Minibinder variants against bacterial glycine cleavage system H protein

The target is the glycine cleavage system H protein from bacteria.

Target sequence: MEFPKELRYSEEHEWTKTEDGNKVRIGITAFAQDELGDIVFVELPEVGDELTADEPFGSVESVKTVSELYAPVSGKVVEVNTDLDDSPELVNESPYEKAWMVVVELSDSSELEKLMTAEQYEELIKED

Starting binder sequence: SRAAMKRIRYKYRELILEAAERYGDNREKLRAKFEEILRRAAEEGGDDEHMMKALRRLMEILLR

The two are predicted to dock like this:
Amino acid sequence: MEFPKELRYSEEHEWTKTEDGNKVRIGITAFAQDELGDIVFVELPEVGDELTADEPFGSVESVKTVSELYAPVSGKVVEVNTDLDDSPELVNESPYEKAWMVVVELSDSSELEKLMTAEQYEELIKED
Amino acid sequence: SRAAMKRIRYKYRELILEAAERYGDNREKLRAKFEEILRRAAEEGGDDEHMMKALRRLMEILLR
Repeated sequence: MEFPKELRYSEEHEWTKTEDGNKVRIGITAFAQDELGDIVFVELPEVGDELTADEPFGSVESVKTVSELYAPVSGKVVEVNTDLDDSPELVNESPYEKAWMVVVELSDSSELEKLMTAEQYEELIKED
Repeated sequence: SRAAMKRIRYKYRELILEAAERYGDNREKLRAKFEEILRRAAEEGGDDEHMMKALRRLMEILLR
């Protein structure tokens, strides 16, 4: 299982991709979706909502369990992937591409420094 | 409210999982029970599109 090197990762299995305009795209990792199994529902915030790092911002429901999504960074939600309303299985099929969840305009870009590289994240999940 | 709808969705999610455990591989009986659960969920939850879609998808996976 590989983890894109250009992304930054949280201990709660969220990935971040820095984009133009002080924005960060957020989703869950291939490891997270593999552990959850088949996804049946994704609950996301609305455009305009404020996220606070390390606090819940949504949830993912699988056949096995319901898991909260934890914000890797603080900021204002500027985009939400509404394709996941109709096609939650995209989280299993394309976690890094089609199943991005939200785009956030950062309120504190220094929070990115707390996130892990792909190598660090890979080491984290080996300890489990 | 969103909180109330979430509570209803979780209630019926649990009923679906219990039915799958109870009826096991008896697909005809399980389908009949799932249709009953959907009707109750629609009635209690006001036929909320997102809730009903989530419950149907869970049922589809369990019937595979």

All structures and outcomes here are computed predictions, and none has been tested by experiment.

1. Given K29I, the variant is expected to equal the parent sequence, here the starting binder, in binding the target. Binder position 29 lies on helix 2, where neither lysine nor isoleucine keeps a stable contact with the target, which probably explains why the charge is dispensable. The replacement is not kept.

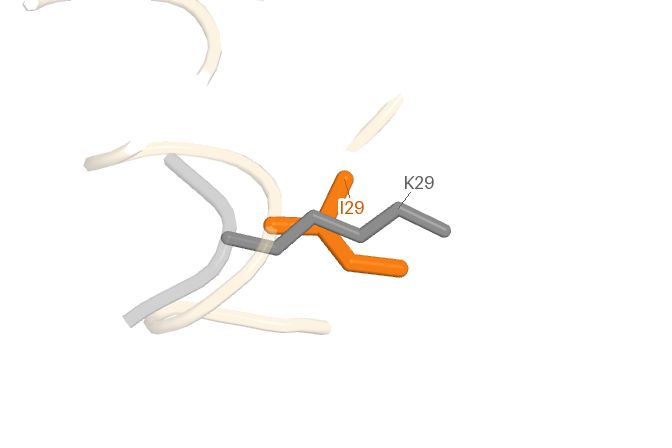
Close-up of K29I, with the old side chain gray and the new one orange; target residues, otherwise blue, are too distant to be drawn. These views use one predicted model apiece and draw its polar contacts as dashes; the text counts only contacts that most of the models share.

2. With A54L in this binder, predicted binding goes down. On helix 3, both alanine and leucine rest against target Phe41. Elsewhere, binder Arg57 gains a hydrogen bond to the backbone of target Val40 but loses its salt bridge to Glu89, and binder Tyr10 comes away from target Glu61. The bulkier leucine may shift the way the helices sit. Ala54 stays.

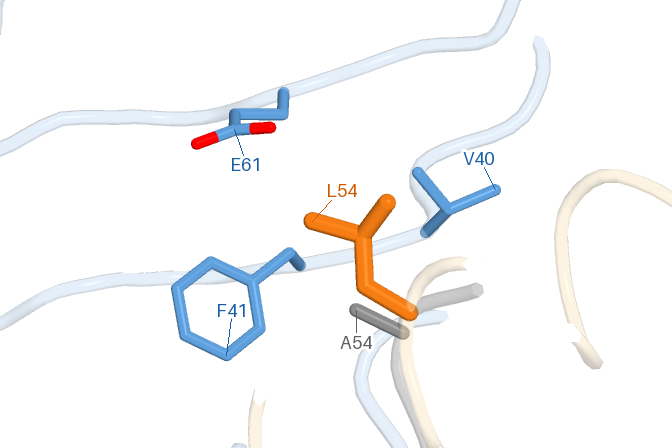
A54L with target Val40, Phe41 and Glu61.

3. The predicted change in binding for R57Q is a decrease. Binder Arg57, on helix 3, hydrogen-bonds to the backbone of target Ile39, lies against Val40, Pro88 and Glu89, and forms a salt bridge with Glu89. The shorter, neutral glutamine keeps only the Val40 contact, so this particular parent sequence seems to draw on arginine's reach or charge. Arg57 is retained.

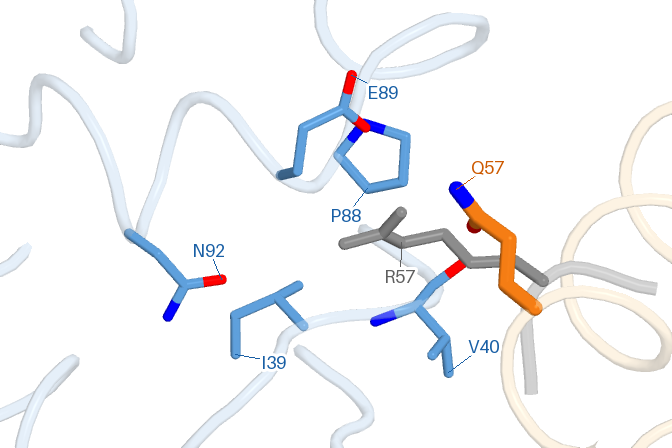
R57Q with target Ile39, Val40, Pro88 and Glu89.

4. The K53R variant is modelled to associate with the target as readily as the parent sequence. At this helix 3 position, either side chain leans on target Asp86 and pairs with its charge. Arginine adds a hydrogen bond to the backbone of target Asp85, without evident benefit. Lys53 stays.

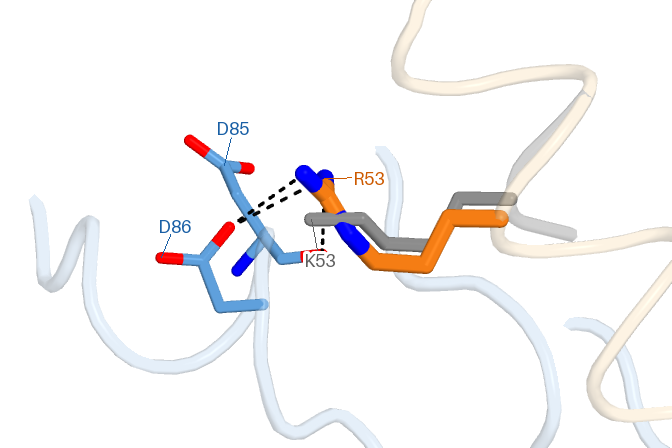
K53R beside target Asp85 and Asp86.

5. The K6L variant is set against the parent sequence, and its computed binding is inferior. Binder Lys6, on helix 1, forms a salt bridge with target Glu43, which leucine only grazes. At target Glu61, binder Arg13 gains packing and a salt bridge while binder Tyr10 loses contact. These shifts apparently do not make up for removing a positive charge beside an acidic residue, and the replacement is dropped.

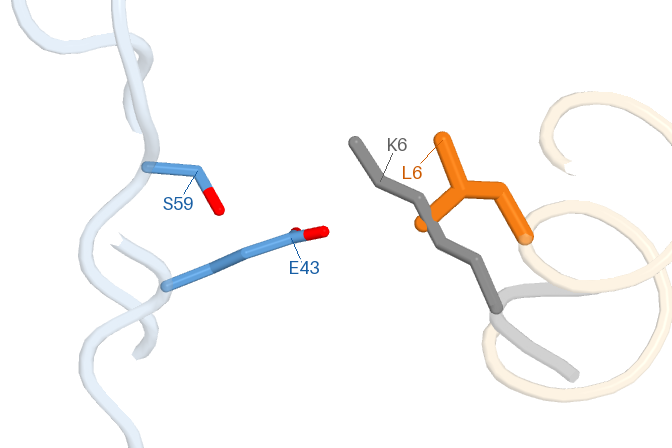
K6L with target Glu43 and Ser59.

6. Given I61T, the variant is expected to fall short of the parent sequence in binding. Binder Ile61, on helix 3, sits against target Asp38 and Val63, while the smaller, more polar threonine reaches only Val63. Binder Lys6 and Arg9 gain salt bridges to target Glu68 and Glu43, respectively, and binder Arg57 loses its bridge to target Glu89. Reduced nonpolar packing is a plausible cause of the decline. Ile61 stays.

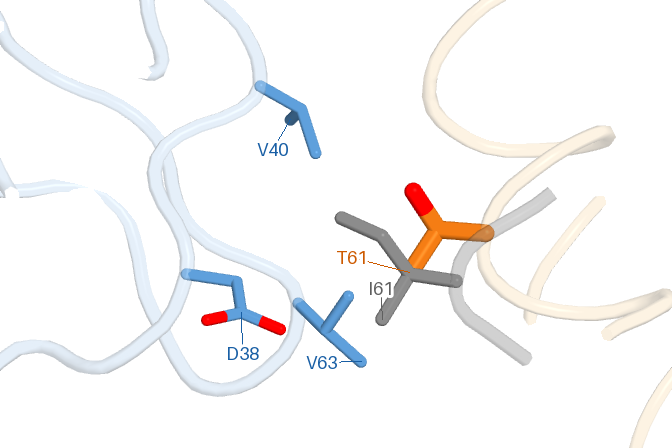
I61T with target Asp38, Val40 and Val63.

7. With L58K in this binder, predicted binding goes down sharply. Binder Leu58, on helix 3, makes hydrophobic contact with target Val63. The variant cannot be placed reliably on the target, so its contacts are unknown, but forcing a charge into a nonpolar contact is likely to be costly. Leu58 is retained.

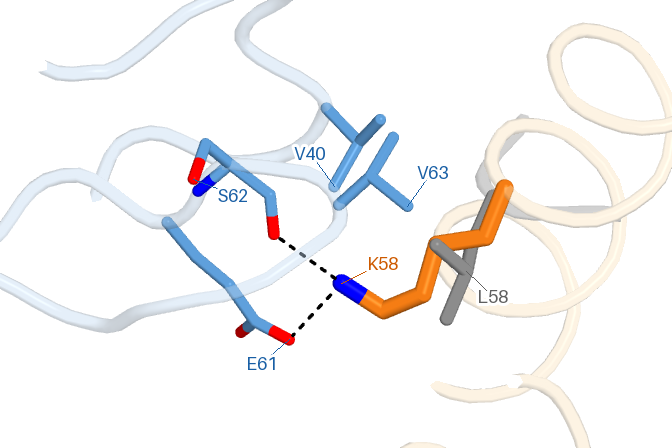
L58K with target Val40, Glu61, Ser62 and Val63.

8. The predicted change in binding for R13N is a large decrease. From helix 1, binder Arg13 hydrogen-bonds to the backbone of target Ser62 and Val63 and lies against Val66. The variant has no trustworthy bound arrangement to inspect. Asparagine can also donate hydrogen bonds, but is probably too short to reach this stretch of backbone. Arg13 stays.

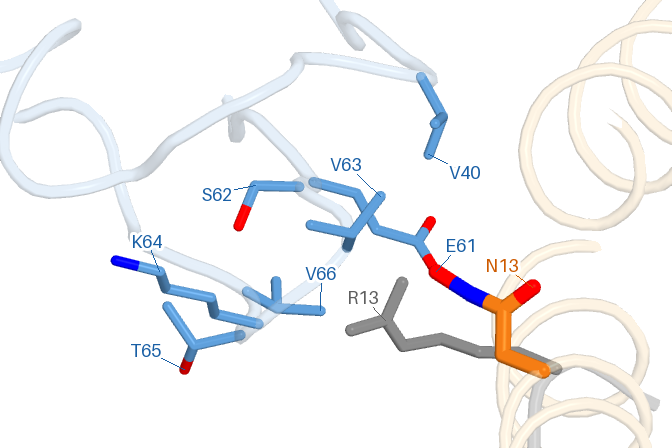
R13N with target Ser62, Val63, Val66 and their neighbours.

9. The R2S variant is modelled to associate as readily as the parent sequence. Binder Arg2, at the start of helix 1, only brushes target Glu43, Leu44 and Glu46, and serine makes no lasting contact. In this parent sequence there seems to be little to lose at the position. The replacement is not kept.

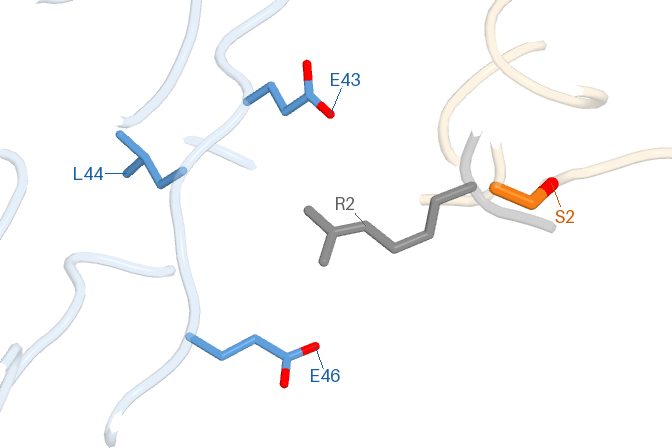
R2S with target Glu43, Leu44 and Glu46.

10. The K6R variant is set against the parent sequence, and its computed binding is superior. Arginine preserves the salt bridge to target Glu43, while binder Arg9, a turn along helix 1, gains its own bridge to Glu43 and packing against target Glu61. Together with K6L, this suggests that position 6 needs a positive charge, and that arginine's longer, broader side chain organizes the neighbouring contacts better. K6R is carried forward.

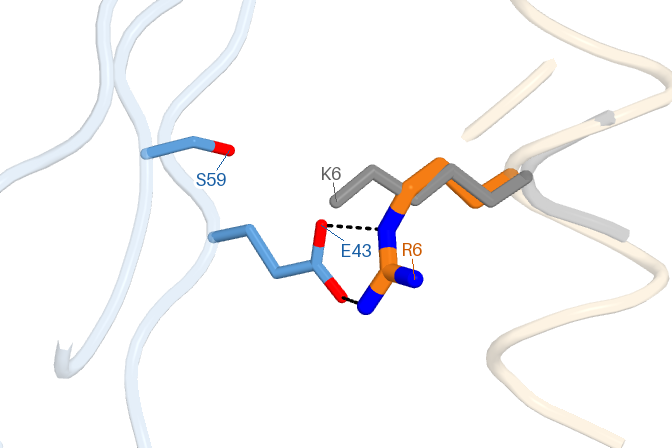
K6R with target Glu43 and Ser59.

11. Given Y10L, the variant is expected to surpass the parent sequence in binding. Binder Tyr10, on helix 1, rests on target Glu61 and Val66, whereas leucine only skims them. Binder Arg6, however, gains a hydrogen bond to target Ser59. A smaller nonpolar side chain may let helix 1 settle more favorably despite making less direct contact. Y10L joins K6R in the parent sequence.

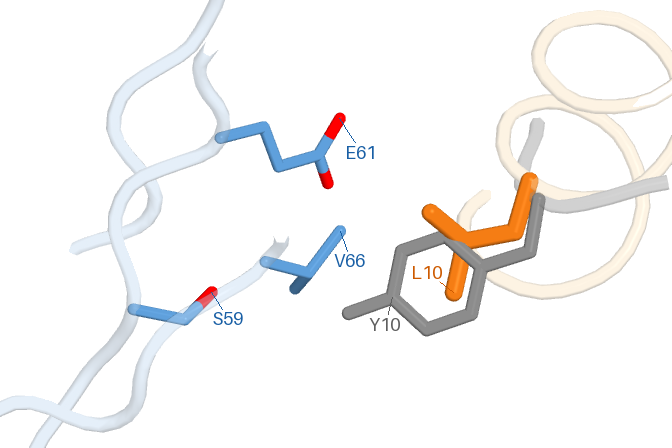
Y10L with target Ser59, Glu61 and Val66.

12. With M51G in this binder, predicted binding goes up. Binder Met51, on helix 3, has no persistent target contact, and glycine just brushes target Phe41. Binder Arg57 trades its backbone hydrogen bond with target Ile39 for bonds to the backbone of Val40 and Asp86, and gains packing against Pro88. Binder Lys53 loses its packing against target Asp86, and binder Glu49 no longer sits near that like charge. Removing the methionine side chain may let helix 3 reseat with less repulsion. M51G is carried forward.

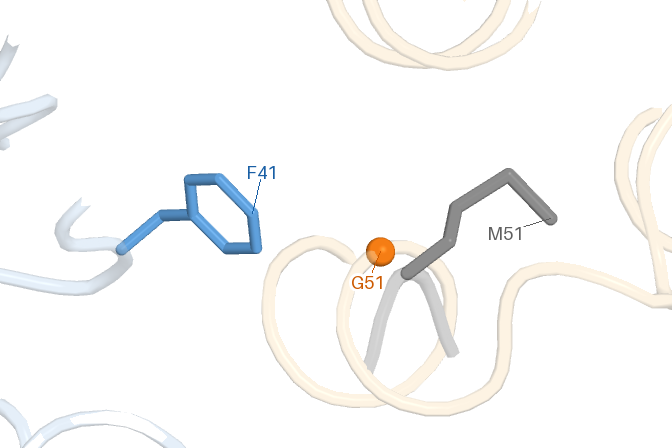
M51G beside target Phe41.

13. The predicted change in binding for R13V is a large decrease. Valine loses the hydrogen bonds that binder Arg13 makes to the backbone of target Ser62 and Val63, along with the Val66 contact. Binder Arg2, which by now bonds to the backbone of target Leu44 and pairs with Glu46, gives these up and rests against Glu43. As with asparagine, lack of reach is a likely cause. The replacement is dropped.

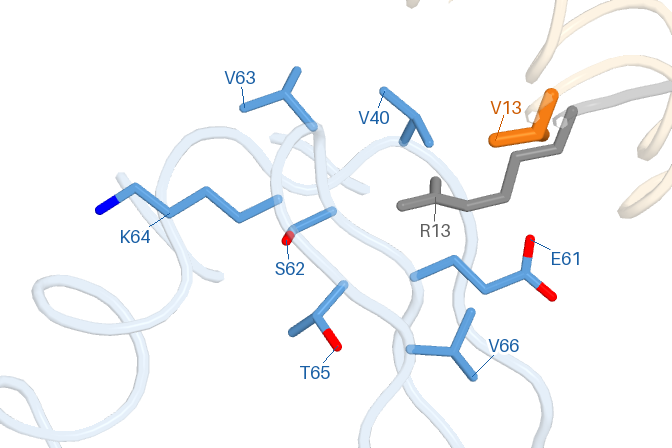
R13V with target Ser62, Val63, Val66 and their neighbours.

14. The L10N variant is modelled to associate far less readily than the parent sequence. Binder Leu10 lightly touches target Glu61 and Val66, asparagine grazes only Glu61, and binder Arg6 loses its hydrogen bond to target Ser59. These modest changes hardly explain so large a drop. Since tyrosine is workable and leucine better, the position may need hydrophobic bulk, and asparagine is also a poor helix former. Leu10 stays.

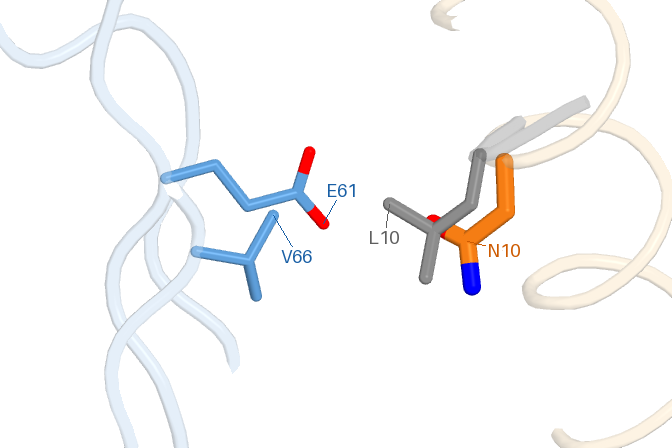
L10N with target Glu61 and Val66.

15. The R13A variant is set against the parent sequence, and its computed binding is far inferior. Alanine keeps none of the contacts of binder Arg13 with target Ser62, Val63 and Val66. Polar, branched and small replacements all fare badly here, which suggests that the site needs both arginine's length and its hydrogen-bond donors. Arg13 is retained.

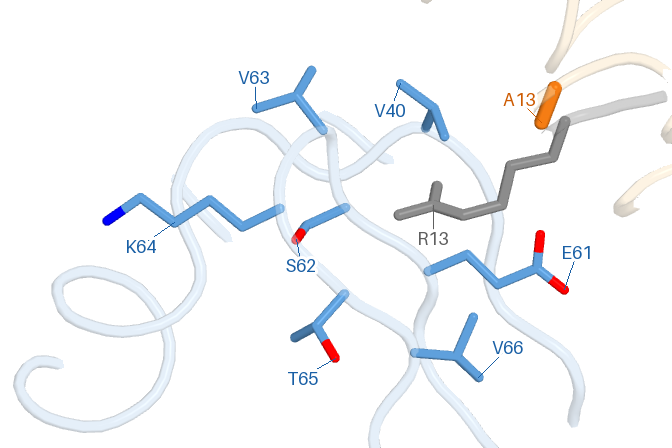
R13A with target Ser62, Val63, Val66 and their neighbours.

16. Given R9Q, the variant is expected to fall short of the parent sequence in binding. Binder Arg9, on helix 1, lies across target Phe41 and Glu61 and forms salt bridges with Glu43 and Glu61. Glutamine keeps only the Phe41 contact. Binder Arg6 picks up target Phe41 and a bridge to Glu61, and binder Arg13 also meets Glu61, but this apparently cannot replace the missing charge. Arg9 stays.

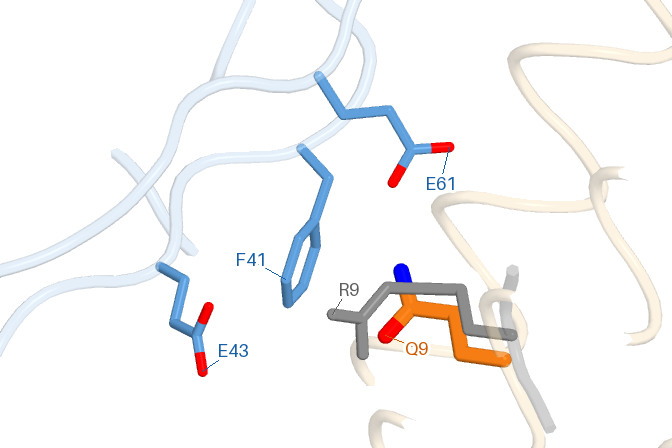
R9Q with target Phe41, Glu43 and Glu61.

17. With R57D in this binder, predicted binding stays about level. Aspartate still touches target Val40, but loses arginine's packing against Pro88 and its hydrogen bonds to the backbone of Val40 and Asp86. Binder Lys53 loses its salt bridge to target Asp86, while binder His50 and Ala54 gain contact with target Asp86 and Val40, respectively. The contacts do not clearly explain why charge reversal is tolerated when R57Q is not, although the parent sequence now differs and already lacks the bridge to target Glu89. The replacement is not kept.

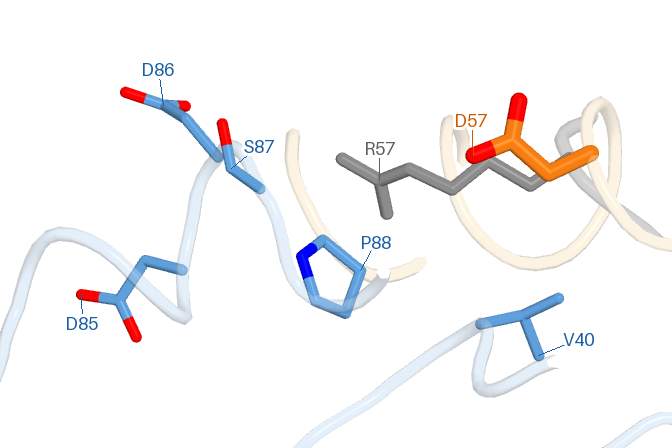
R57D with target Val40, Asp85, Asp86, Ser87 and Pro88.

The best design overall is K6R/Y10L/M51G, which has a confidently modelled interface and is predicted to bind far better than the starting binder.

Final binder sequence: SRAAMRRIRLKYRELILEAAERYGDNREKLRAKFEEILRRAAEEGGDDEHGMKALRRLMEILLR

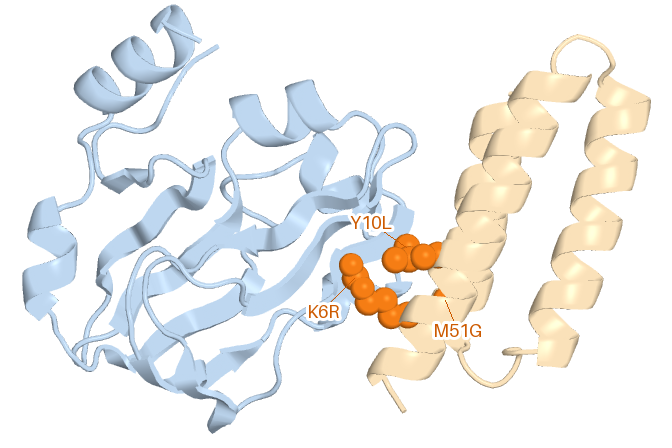
The whole final complex, with the target pale blue, the binder pale orange and the side chains that differ from the start as orange spheres.

Against this target, the predictions favor a binder whose helix 1 presents a row of arginines. Binder Arg13 reaches the backbone of target Ser62 and Val63, and every shorter replacement tried is very costly. Binder Arg6 and Arg9 supply positive charge to the acidic patch at target Glu43 and Glu61, with Arg9 also covering Phe41. At binder position 10, the medium-sized, nonpolar leucine is preferred to tyrosine and strongly preferred to asparagine.

On helix 3, the predictions favor small residues facing target Phe41, namely binder Gly51 and Ala54, and hydrophobic ones against target Val63, namely binder Leu58 and Ile61. Binder position 53 accepts lysine or arginine beside target Asp86, while the value of binder Arg57 appears to depend on the surrounding sequence. The changes to avoid in the binder are shortening Arg13, removing the charge at 6 or 9, adding bulk at 54, and placing polar or charged side chains at 58 or 61 or a short polar one at 10.